Designing an antibody Fv against an Oscillibacter peptidase S74 domain protein

An arginine stands out from the middle of a helix, with glutamates beside it and more arginines on either side. This charged stretch, with nearby strands and loops, is our site on the peptidase S74 domain-containing protein of Oscillibacter sp. 1-3. The structures, and the verdicts on whether binding rises, falls or holds, are all computed rather than measured.

Target sequence: MYDGINDIDLIKITQNDGSVLAIAWLGRTNYLGSIYDKTVKGLRLRKGNIQIGDGQTLNTVFKDARFNGWSIGEVFVSSPHLIPNARRDNFEKNPAYFVLIEQLQRVAAEITREIRAASLKRNRELTMELEKAKATVHDAADAIENGTDITAKSRILPKLSSAQKAVSNSTVTDESGVYYQEIAFMNWICSLVHSKVRRHSKRSTH

Starting Fv: VH: EVQLVESGGGLIQPGGSLRLSCAASGFTFSGYAMSWVRQAPGKGLEWVSVIWLLGRTYYADSVKGRFTISRDNSKNTLYLQMSSLRAEDTAVYYCAREDGNALDYWGQGTMVTVSS VL: DIQMTQSPFTLSASVGDRVTITCRASQSVKNYLNWYQQKPGKAPKLLIYAADKLQSGVPSRFSGSESGTDFTLTISSLQPEDFATYYCQQGYYPPSTFGQGTKVEIK

Co-folded model of the target and the binder:
């Protein structure tokens, strides 16, 4: 919904003898989080035009099952050795099935690393913005303690507003919840220090 | 039985180009990510490049723009095209298979020497 | 890039000793930390994957553990064939990185 497919990966899944088990497409997104639209959320198994199982069936090929929910794609099974079970919620667990699952596990590991690379990039960018904001808050606090004049305040207030905006606008993927806490804390600190500087300025002008 | 055999190493002048090959057998080559790792004489291991099942390629900063990893699944062969070679590229180059985010099988390596 | 800092660089030990090698990641790599053994003139060999999982065919005297970003390889009773150089490596995301190596030598 807030993220889109910006590229598609195609893969062919084969057995040792070179015969094809399946062909899959995988949507590349910015990996901003779990996908909201349940109709496309998760990797899906198909044979012909019939879906086997649902968007959660392939959770188990991910080491961290949550990351199937960040994935969009379909696995089109073509091998006659991959036989849907009677309920069509999976395939019969025969040798061809285990080859398919093993290769899908390797694909899932690559998807997981893409998700984590995207998250790391955003976390690095946020860390830089948080460090800039901390430095700005520190400078403003020092100016308040040392008795700032109006010229120094006119320099400090725009910097505090810019720091708060940069931190508040940061896009994050929060596997642990730590970054949302840091954003919330820094946003609160920037507001508090800005208010103190503004009050001191208004008092000084009269 | 998993086997990885590197070839194409040798002596080359700085600024030259060289293509390494890695012949794979004993497993479904197309089903695994493949990496190059190098080791300068008397030094530690340095990861060089990987090619994923999804077709993505990644490179160490020291080789970006100069080296290209590729594969031919029909020939069970991994390649490393090296260009603009420098003295610091002198190393044994290993081909390795990736499974579960680890390099579980390695070739014996091929030596590349870059010297005037 | 994720930096892997390995210590010690060199370790002298006797057969039968308990040997511990440490590796610190510059940021979280979860459990995507691997250990390799390399003997002179040979290719590296995978020992431990996923921080604490023993590779098939590796003796049970080898073990791995993790605490946050600190990882440990332990050899419970050093054998003559264990004198080698050991490397940690993160497989968390590319570019992958190796530690500097720890050479285990006869005391």
């Amino acid at each position: 919904m807030y993220d889109g497919i910006n590229d598609i990966d195609l893969i062919k899944i084969t057995q040792n003898d070179g015969s094809v088990l399946a062909i899959a497409w995988l949507g590349r997104t910015n990996y901003l989080g779990s996908i909201y639209d349940k109709t496309v959320k998760g990797l899906r198994l198909r044979k012909g035009n019939i879906q086997i199982g649902d968007g959660q069936t392939l959770n188990t090929v991910f080491k961290d099952a949550r990351f199937n929910g960040w994935s969009i794609g379909e696995v089109f099974v073509s091998s006659p050795h991959l036989i849907p079970n009677a309920r069509r919620d999976n395939f019969e667990k025969n040798p061809a099935y285990f080859v398919l699952i093993e290769q899908l596990q390797r694909v899932a590991a690559e998807i997981t690393r893409e998700i984590r690379a995207a998250s790391l990039k955003r976390n690095r960018e946020l860390t830089m913005e948080l460090e800039k904001a901390k430095a700005t808050v520190h400078d403003a606090a020092d100016a308040i303690e040392n008795g700032t004049d109006i010229t120094a305040k006119s320099r400090i207030l725009p910097k505090l507003s810019s720091a708060q905006k940069a931190v508040s606008n940061s896009t994050v993927t929060d596997e642990s919840g730590v970054y949302y806490q840091e954003i919330a804390f820094m946003n609160w600190i920037c507001s508090l220090v800005h208010s103190k500087v503004r009050r001191h300025s208004k008092r000084s002008t009269h | 039985e998993v086997q990885l055999v590197e070839s194409g190493g040798g002596l080359i002048q700085p600024g030259g180009s060289l293509r390494l090959s890695c012949a794979a057998s004993g497993f479904t080559f197309s089903g695994y990510a493949m990496s190059w790792v190098r080791q300068a004489p008397g030094k530690g291991l340095e990861w060089v490049s990987v090619i994923w099942l999804l077709g993505r390629t990644y490179y160490a900063d020291s080789v970006k723009g100069r080296f290209t990893i590729s594969r031919d699944n029909s020939k069970n062969t991994l390649y490393l095209q090296m260009s603009s070679l420098r003295a610091e590229d002198t190393a044994v180059y290993y081909c390795a298979r990736e499974d579960g985010n680890a390099l579980d099988y390695w070739g014996q390596g091929t030596m590349v020497t870059v010297s005037s | 890039d994720i930096q892997m800092t390995q210590s010690p660089f060199t370790l002298s030990a006797s057969v039968g000793d308990r040997v511990t090698i440490t590796c610190r990641a510059s940021q979280s790599v979860k459990n995507y930390l691997n250990w390799y053994q390399q003997k002179p003139g040979k290719a590296p060999k995978l020992l431990i994957y996923a921080a604490d999982k023993l590779q098939s065919g590796v003796p049970s005297r080898f073990s791995g553990s993790e605490s946050g970003t600190d990882f440990t390889l332990t050899i419970s009773s050093l054998q003559p064939e264990d004198f080698a150089t050991y490397y940690c490596q993160q497989g968390y995301y590319p570019p992958s990185t190796f530690g500097q190596g720890t050479k285990v030598e006869i005391k």

Binder residues carry HC or LC for the heavy or light chain, and unprefixed residues are the target's. Numbering is sequential along each chain.

At the start, the central arginine, R113, pairs with HC E98 and lies against HC W52. R106 is held by HC Y32, HC D99 and the backbone of HC G31, while HC L53 and HC L54 offer their backbones to E110. The light chain covers K63 and the helix from R116 to L120.

Introducing HC W52Q, HC L53M and HC Y58N greatly lowers predicted affinity. The glutamine gives up the tryptophan's contact with R113 but hydrogen bonds to E114, which HC 58 no longer reaches. The methionine keeps the leucine's contacts and adds I11. These exchanges do not readily explain so large a drop, and the starting Fv remains the parent sequence.

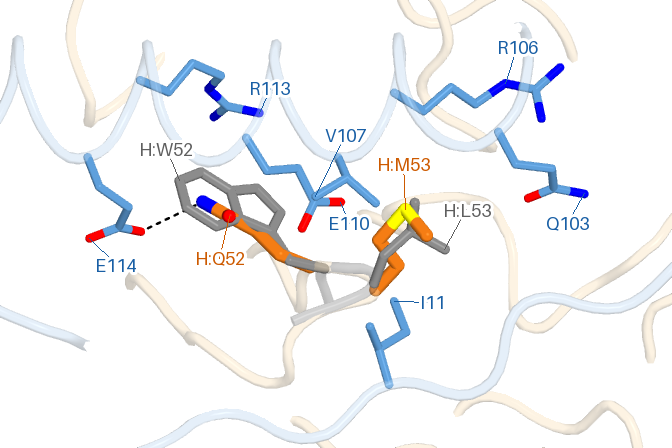
HC L53M and HC W52Q near V107, E110, R113 and E114, with old side chains gray, new ones orange and target residues blue. The close-ups each come from a single predicted structure, whose polar contacts are dashed; the text goes by what most predictions agree on, which may be fewer bonds.

What HC Y32P and LC A50D produce is weaker predicted binding. The aspartate gains a salt bridge to K63, but R106 loses its hydrogen bonds to the tyrosine and the HC G31 backbone, and now sits near the positive HC R97. The poorer setting for R106 probably outweighs the new ion pair, and neither substitution is kept.

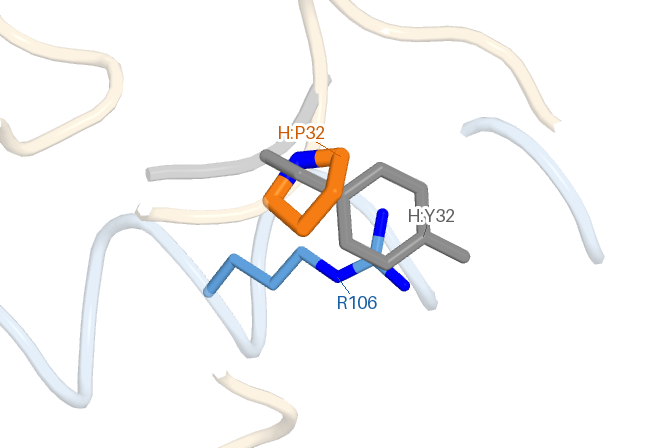
HC Y32P beside the target's R106.

The computed affinity of the design with HC W52A and LC N31D comes out ahead of the parent sequence. The aspartate turns a hydrogen bond to K63 into a salt bridge. The alanine touches only E110, where the tryptophan also covered R113 and E114, and HC Y58 now meets R113. Better charge pairing or less crowding could account for the gain, despite lost hydrogen bonds to T14 and N16. Both substitutions carry forward.

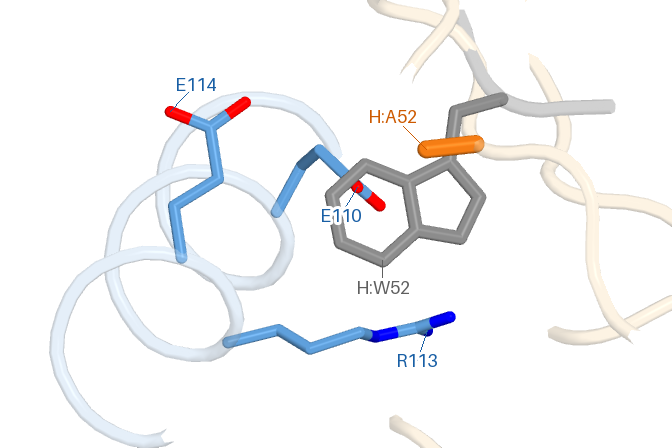
HC W52A with E110, R113 and E114.

Introducing LC V29I, LC Y32D and LC Y93L raises predicted affinity, and all three join the parent sequence. At LC 32, a ring that lay against K63 and hydrogen bonded to R116 gives way to a carboxylate that forms salt bridges with both. An acid suits that spot between positive charges and is the likeliest contributor, though it is not tested alone. LC I29 has no steady target contact, and LC L93 covers R116 and L120 as the tyrosine did.

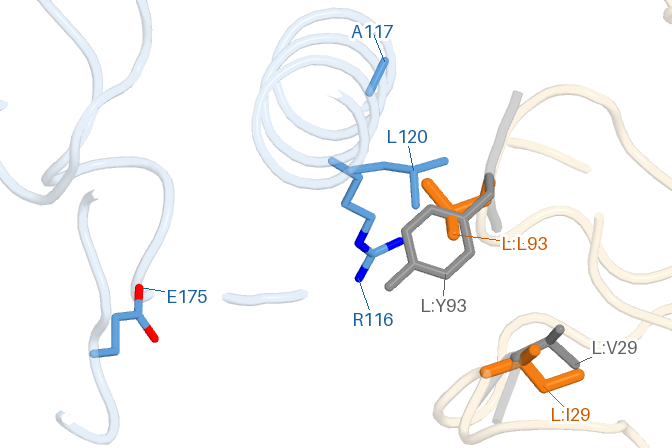
LC Y93L and LC V29I with R116, A117, L120 and E175.

With HC Y32N, HC Y58A and HC D99E, the result is weaker modelled binding. HC N32 only grazes R106, which the tyrosine both supported and hydrogen bonded, and HC A58 falls short of R113. The glutamate preserves the salt bridge to R106. Thinner packing around these arginines may be the cost, and the parent sequence stands.

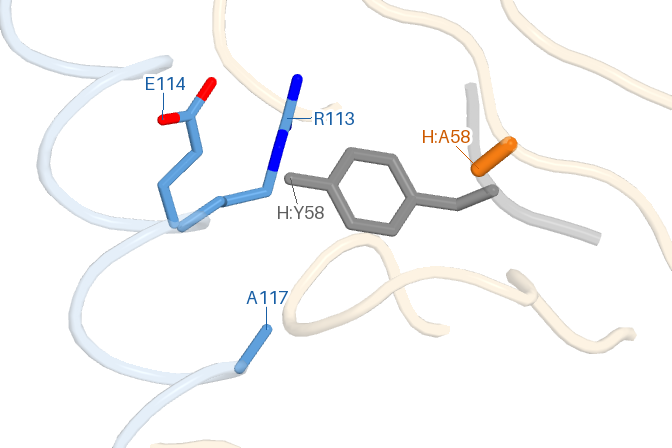
HC Y58A with R113, E114 and A117.

The design carrying HC Y58N, HC G100K and LC S96L comes out ahead in predicted affinity and becomes the parent sequence. HC 58 lets go of R113, but the new leucine lies against it where the serine made no steady contact. R113 also gains hydrogen bonds from HC N101 and the LC G91 backbone, while HC K100 finds no lasting partner on the target. I read this as a better seat for R113, without crediting any single substitution.

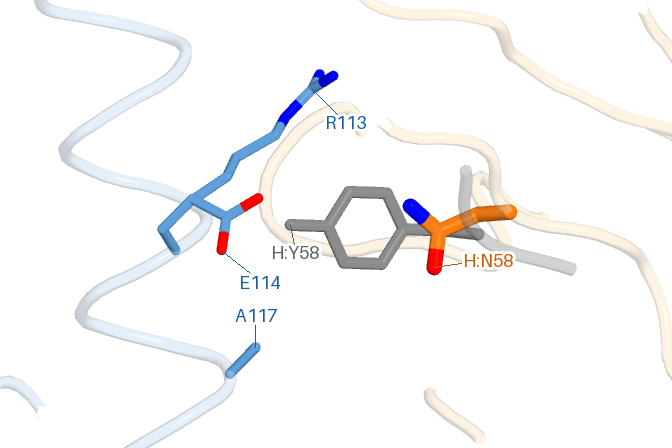
HC Y58N with R113, E114 and A117.

Introducing HC L53M and HC L54S leaves predicted affinity about the same, so the leucines stay. The methionine retains the contacts with R106 and V107 and the backbone bond to E110. The serine loses L26 and E110 but still meets I11 and picks up D9. Either HC 54 tolerates a small polar residue, or the two changes offset each other.

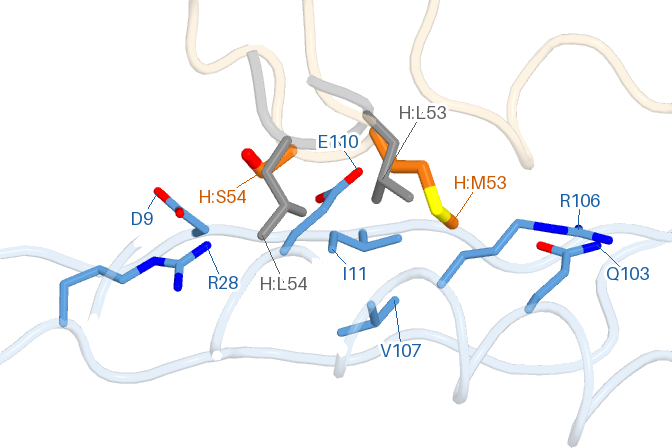
HC L53M and HC L54S with D9, I11, R106, V107 and E110.

What HC A52R, LC D31G and LC G91L produce is weaker computed binding, and they are dropped. The arginine brings a positive charge close to R113, the glycine abandons the K63 salt bridge, and LC 91 loses its backbone bond to R113. LC L96 also comes away from that arginine. Any of these could contribute.

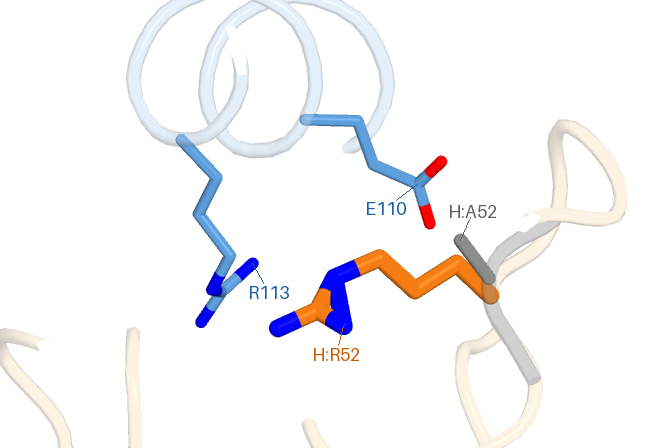
HC A52R beside E110 and R113.

Set against the parent sequence, the design with HC Y32D, HC L53H and LC D31E comes out far behind in predicted affinity. HC D32 forms a salt bridge with R106, but that arginine loses the tyrosine ring, the leucine and its bond to HC G31. The histidine touches only V107, with no backbone bond to E110, while LC E31 still pairs with K63. An added charge pair apparently cannot make up for the disturbed fit.

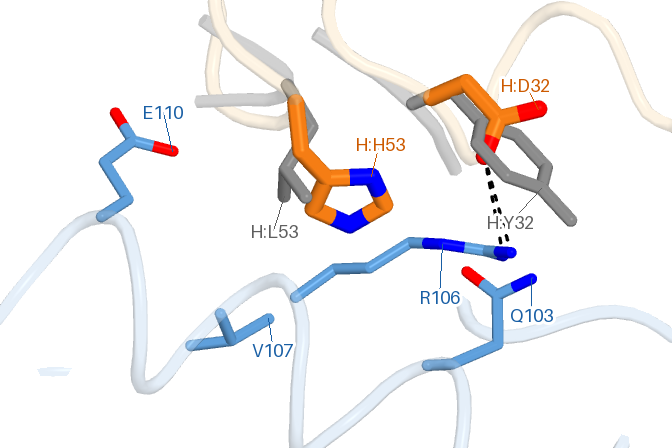
HC L53H and HC Y32D with Q103, R106, V107 and E110.

Introducing LC G91S, LC L93I and LC L96G lowers expected affinity. The isoleucine adds L120 to the leucine's contacts, but R113 loses both the LC 96 side chain and the LC 91 backbone bond, and the LC Y92 backbone releases R116. This fits the idea that the light chain's hold on R113 matters, and the parent sequence is retained.

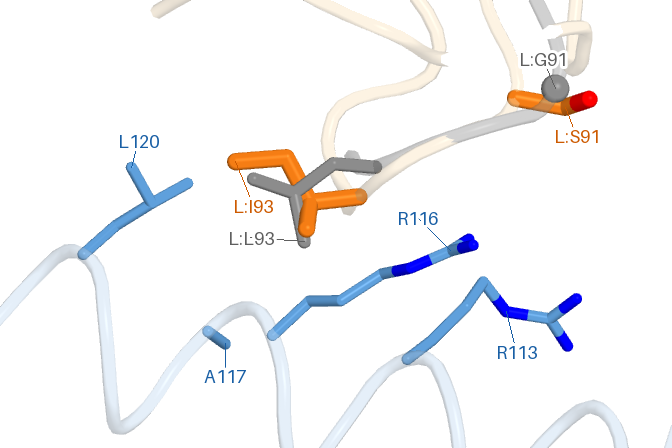
LC L93I and LC G91S with R113, R116, A117 and L120.

HC L53K, LC Y92E and LC L93V together give weaker predicted binding and are not kept. The lysine hydrogen bonds to Q103 and leaves R106, which also loses its bond to HC G31. LC E92 still touches R116, though its backbone bond shifts to R113, and the valine keeps the leucine's partners. The disturbance at R106 looks the likelier cause.

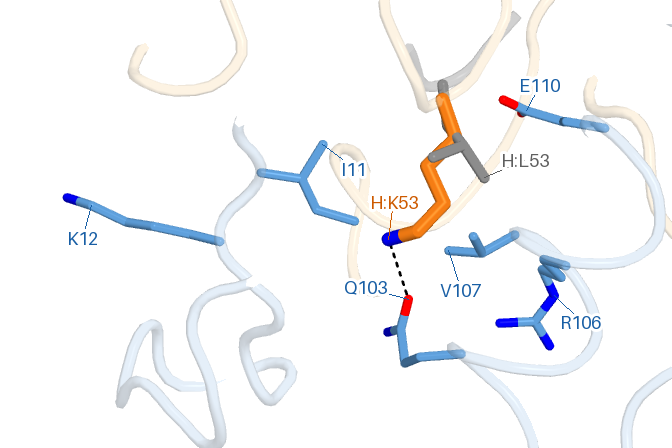
HC L53K with Q103, R106, V107 and E110.

The modelled affinity of the design with HC G31I, HC L53D and LC D31E falls far behind that of the parent sequence. The aspartate forfeits all the leucine's contacts and puts a negative charge beside E110, where repulsion is likely. HC I31 touches Q103 but lacks the glycine's backbone bond to R106. LC E31 maintains the K63 salt bridge, so suspicion falls mainly on the heavy chain.

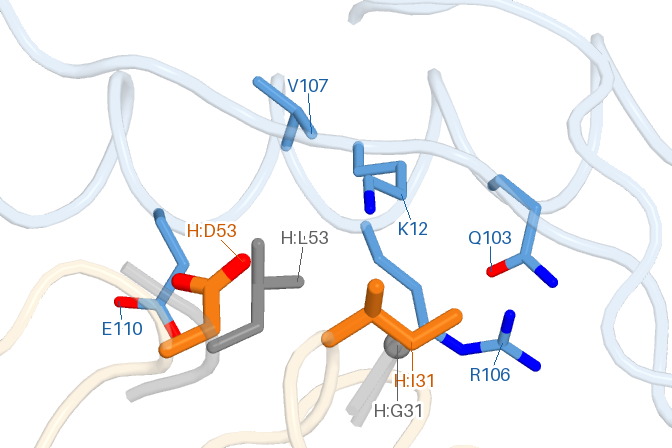
HC L53D and HC G31I with Q103, R106, V107 and E110.

Introducing HC T28N and HC S30L keeps predicted affinity roughly level. The threonine bonded to the N16 backbone, whereas the asparagine engages both T14 and N16. The leucine, like the serine before it, only brushes the target. Extra hydrogen bonds at this edge seem to buy little, perhaps because water competes for them, and the parent sequence is unchanged.

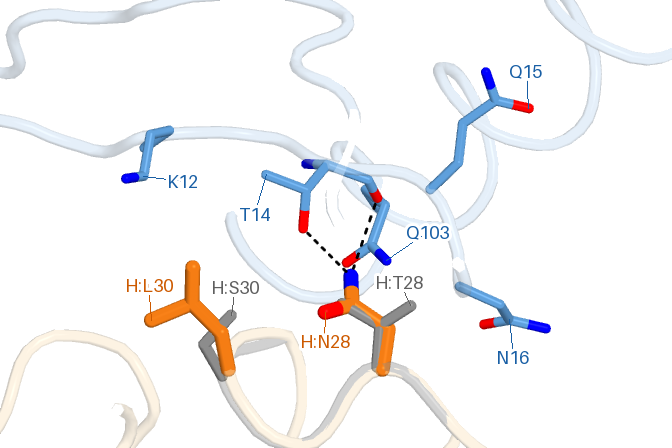
HC T28N and HC S30L with K12, T14, Q15 and N16.

What HC G55F, HC D99K and LC Y92E produce is much weaker predicted binding. Reversing the charge at HC 99 removes the salt bridge to R106, and nearby HC N101 loses its bond to R113. The phenylalanine finds no steady contact, and replacing a glycine may strain its loop. LC E92 gains a salt bridge to R116, which is evidently not enough to rescue the design.

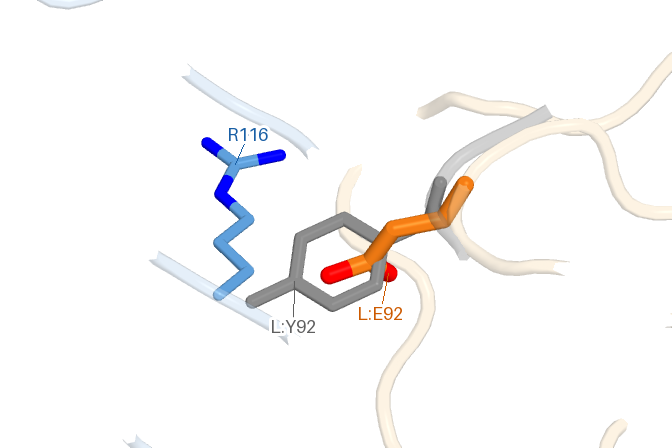
LC Y92E beside R116.

The design with HC L54W, HC D99Q and LC D31Q trails the parent sequence in computed affinity. The tryptophan spreads further than the leucine, reaching D9, V107 and E114, but the backbone bonds from HC 53 and HC 54 to E110 disappear. The glutamines reduce the R106 salt bridge to a hydrogen bond and all but release K63. The extra surface seems a poor trade for those polar interactions.

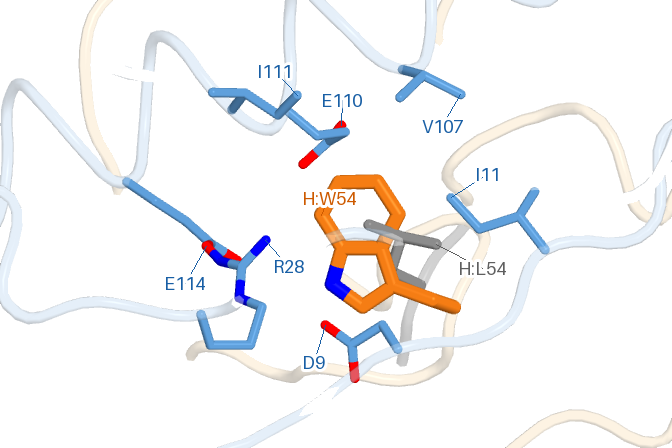
HC L54W with D9, I11, V107, E110 and E114.

Introducing HC Y32Q, HC L53N and LC G91Y lowers predicted affinity, so the parent sequence stays. The glutamine touches R106 without the tyrosine's hydrogen bond, and the asparagine holds E110 but leaves R106 and V107. LC Y91 rests against R113, which loses its backbone bond there and its contact with LC L96. Both arginines appear less well held.

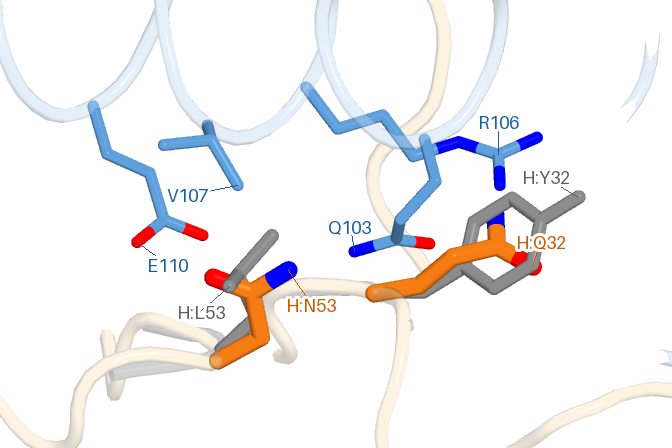
HC L53N and HC Y32Q with Q103, R106, V107 and E110.

With HC A52H, HC L54K and LC L93Q, modelled binding is essentially unaltered, and none is adopted. The histidine touches E110 as the alanine did, and the glutamine still covers R116 and A117. The lysine preserves the leucine's contacts, including the backbone bond, and adds salt bridges to D9 and E114. Desolvating those charges, or losing the LC Y92 backbone bond to R116, may cancel the benefit.

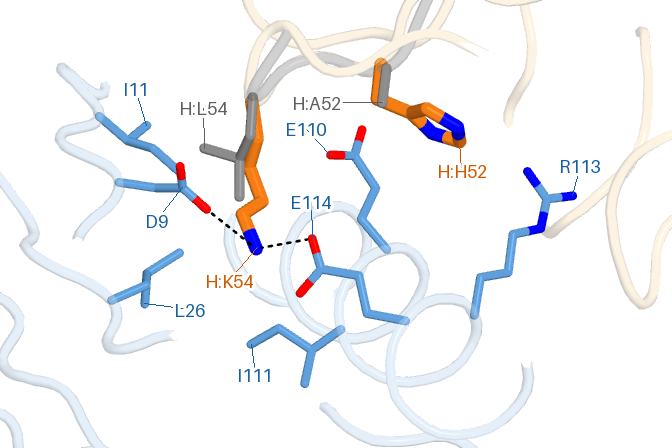
HC L54K and HC A52H with D9, I11, L26, E110 and E114.

The best design overall is the sixth, which is predicted to bind far better than the start and has a confidently modelled interface. It carries HC W52A, HC Y58N, HC G100K, LC V29I, LC N31D, LC Y32D, LC Y93L and LC S96L.

Final Fv: VH: EVQLVESGGGLIQPGGSLRLSCAASGFTFSGYAMSWVRQAPGKGLEWVSVIALLGRTNYADSVKGRFTISRDNSKNTLYLQMSSLRAEDTAVYYCAREDKNALDYWGQGTMVTVSS VL: DIQMTQSPFTLSASVGDRVTITCRASQSIKDDLNWYQQKPGKAPKLLIYAADKLQSGVPSRFSGSESGTDFTLTISSLQPEDFATYYCQQGYLPPLTFGQGTKVEIK

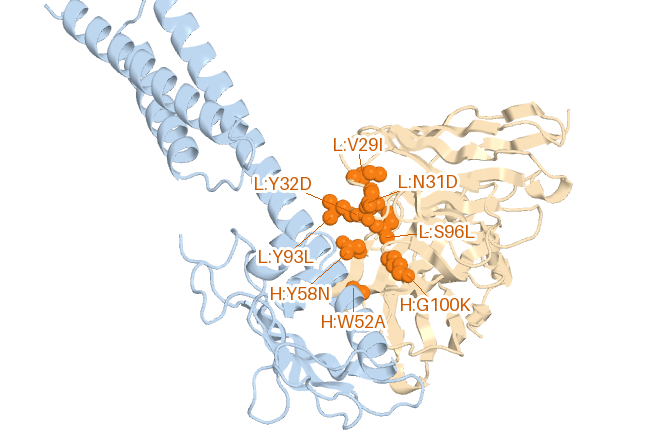
The whole final complex, with the target pale blue, the binder pale orange and side chains that differ from the start as orange spheres.

The predictions favor a binder that meets this target's positive residues with both acids and close packing, though every position was changed in company with others. For K63 and R116, that means aspartates at LC 31 and LC 32. For R106, it means an acid at HC 99, tyrosine at HC 32, glycine at HC 31 and a hydrophobic side chain such as leucine at HC 53. For R113, it means HC E98 and HC N101 together with glycine at LC 91 and leucine at LC 96. The favored designs also keep the HC 53 and HC 54 backbones bonded to E110.

There appears to be more freedom in the side chains at HC 28, HC 30, HC 54 and LC 93, and HC 52 can do without its tryptophan. The predictions argue against charged or polar residues at HC 53, losing the ring at HC 32, arginine at HC 52, a side chain at LC 91, and removing the acid from HC 99 or LC 31. New contacts are not favored when they come at the expense of the existing fit around R106 and R113.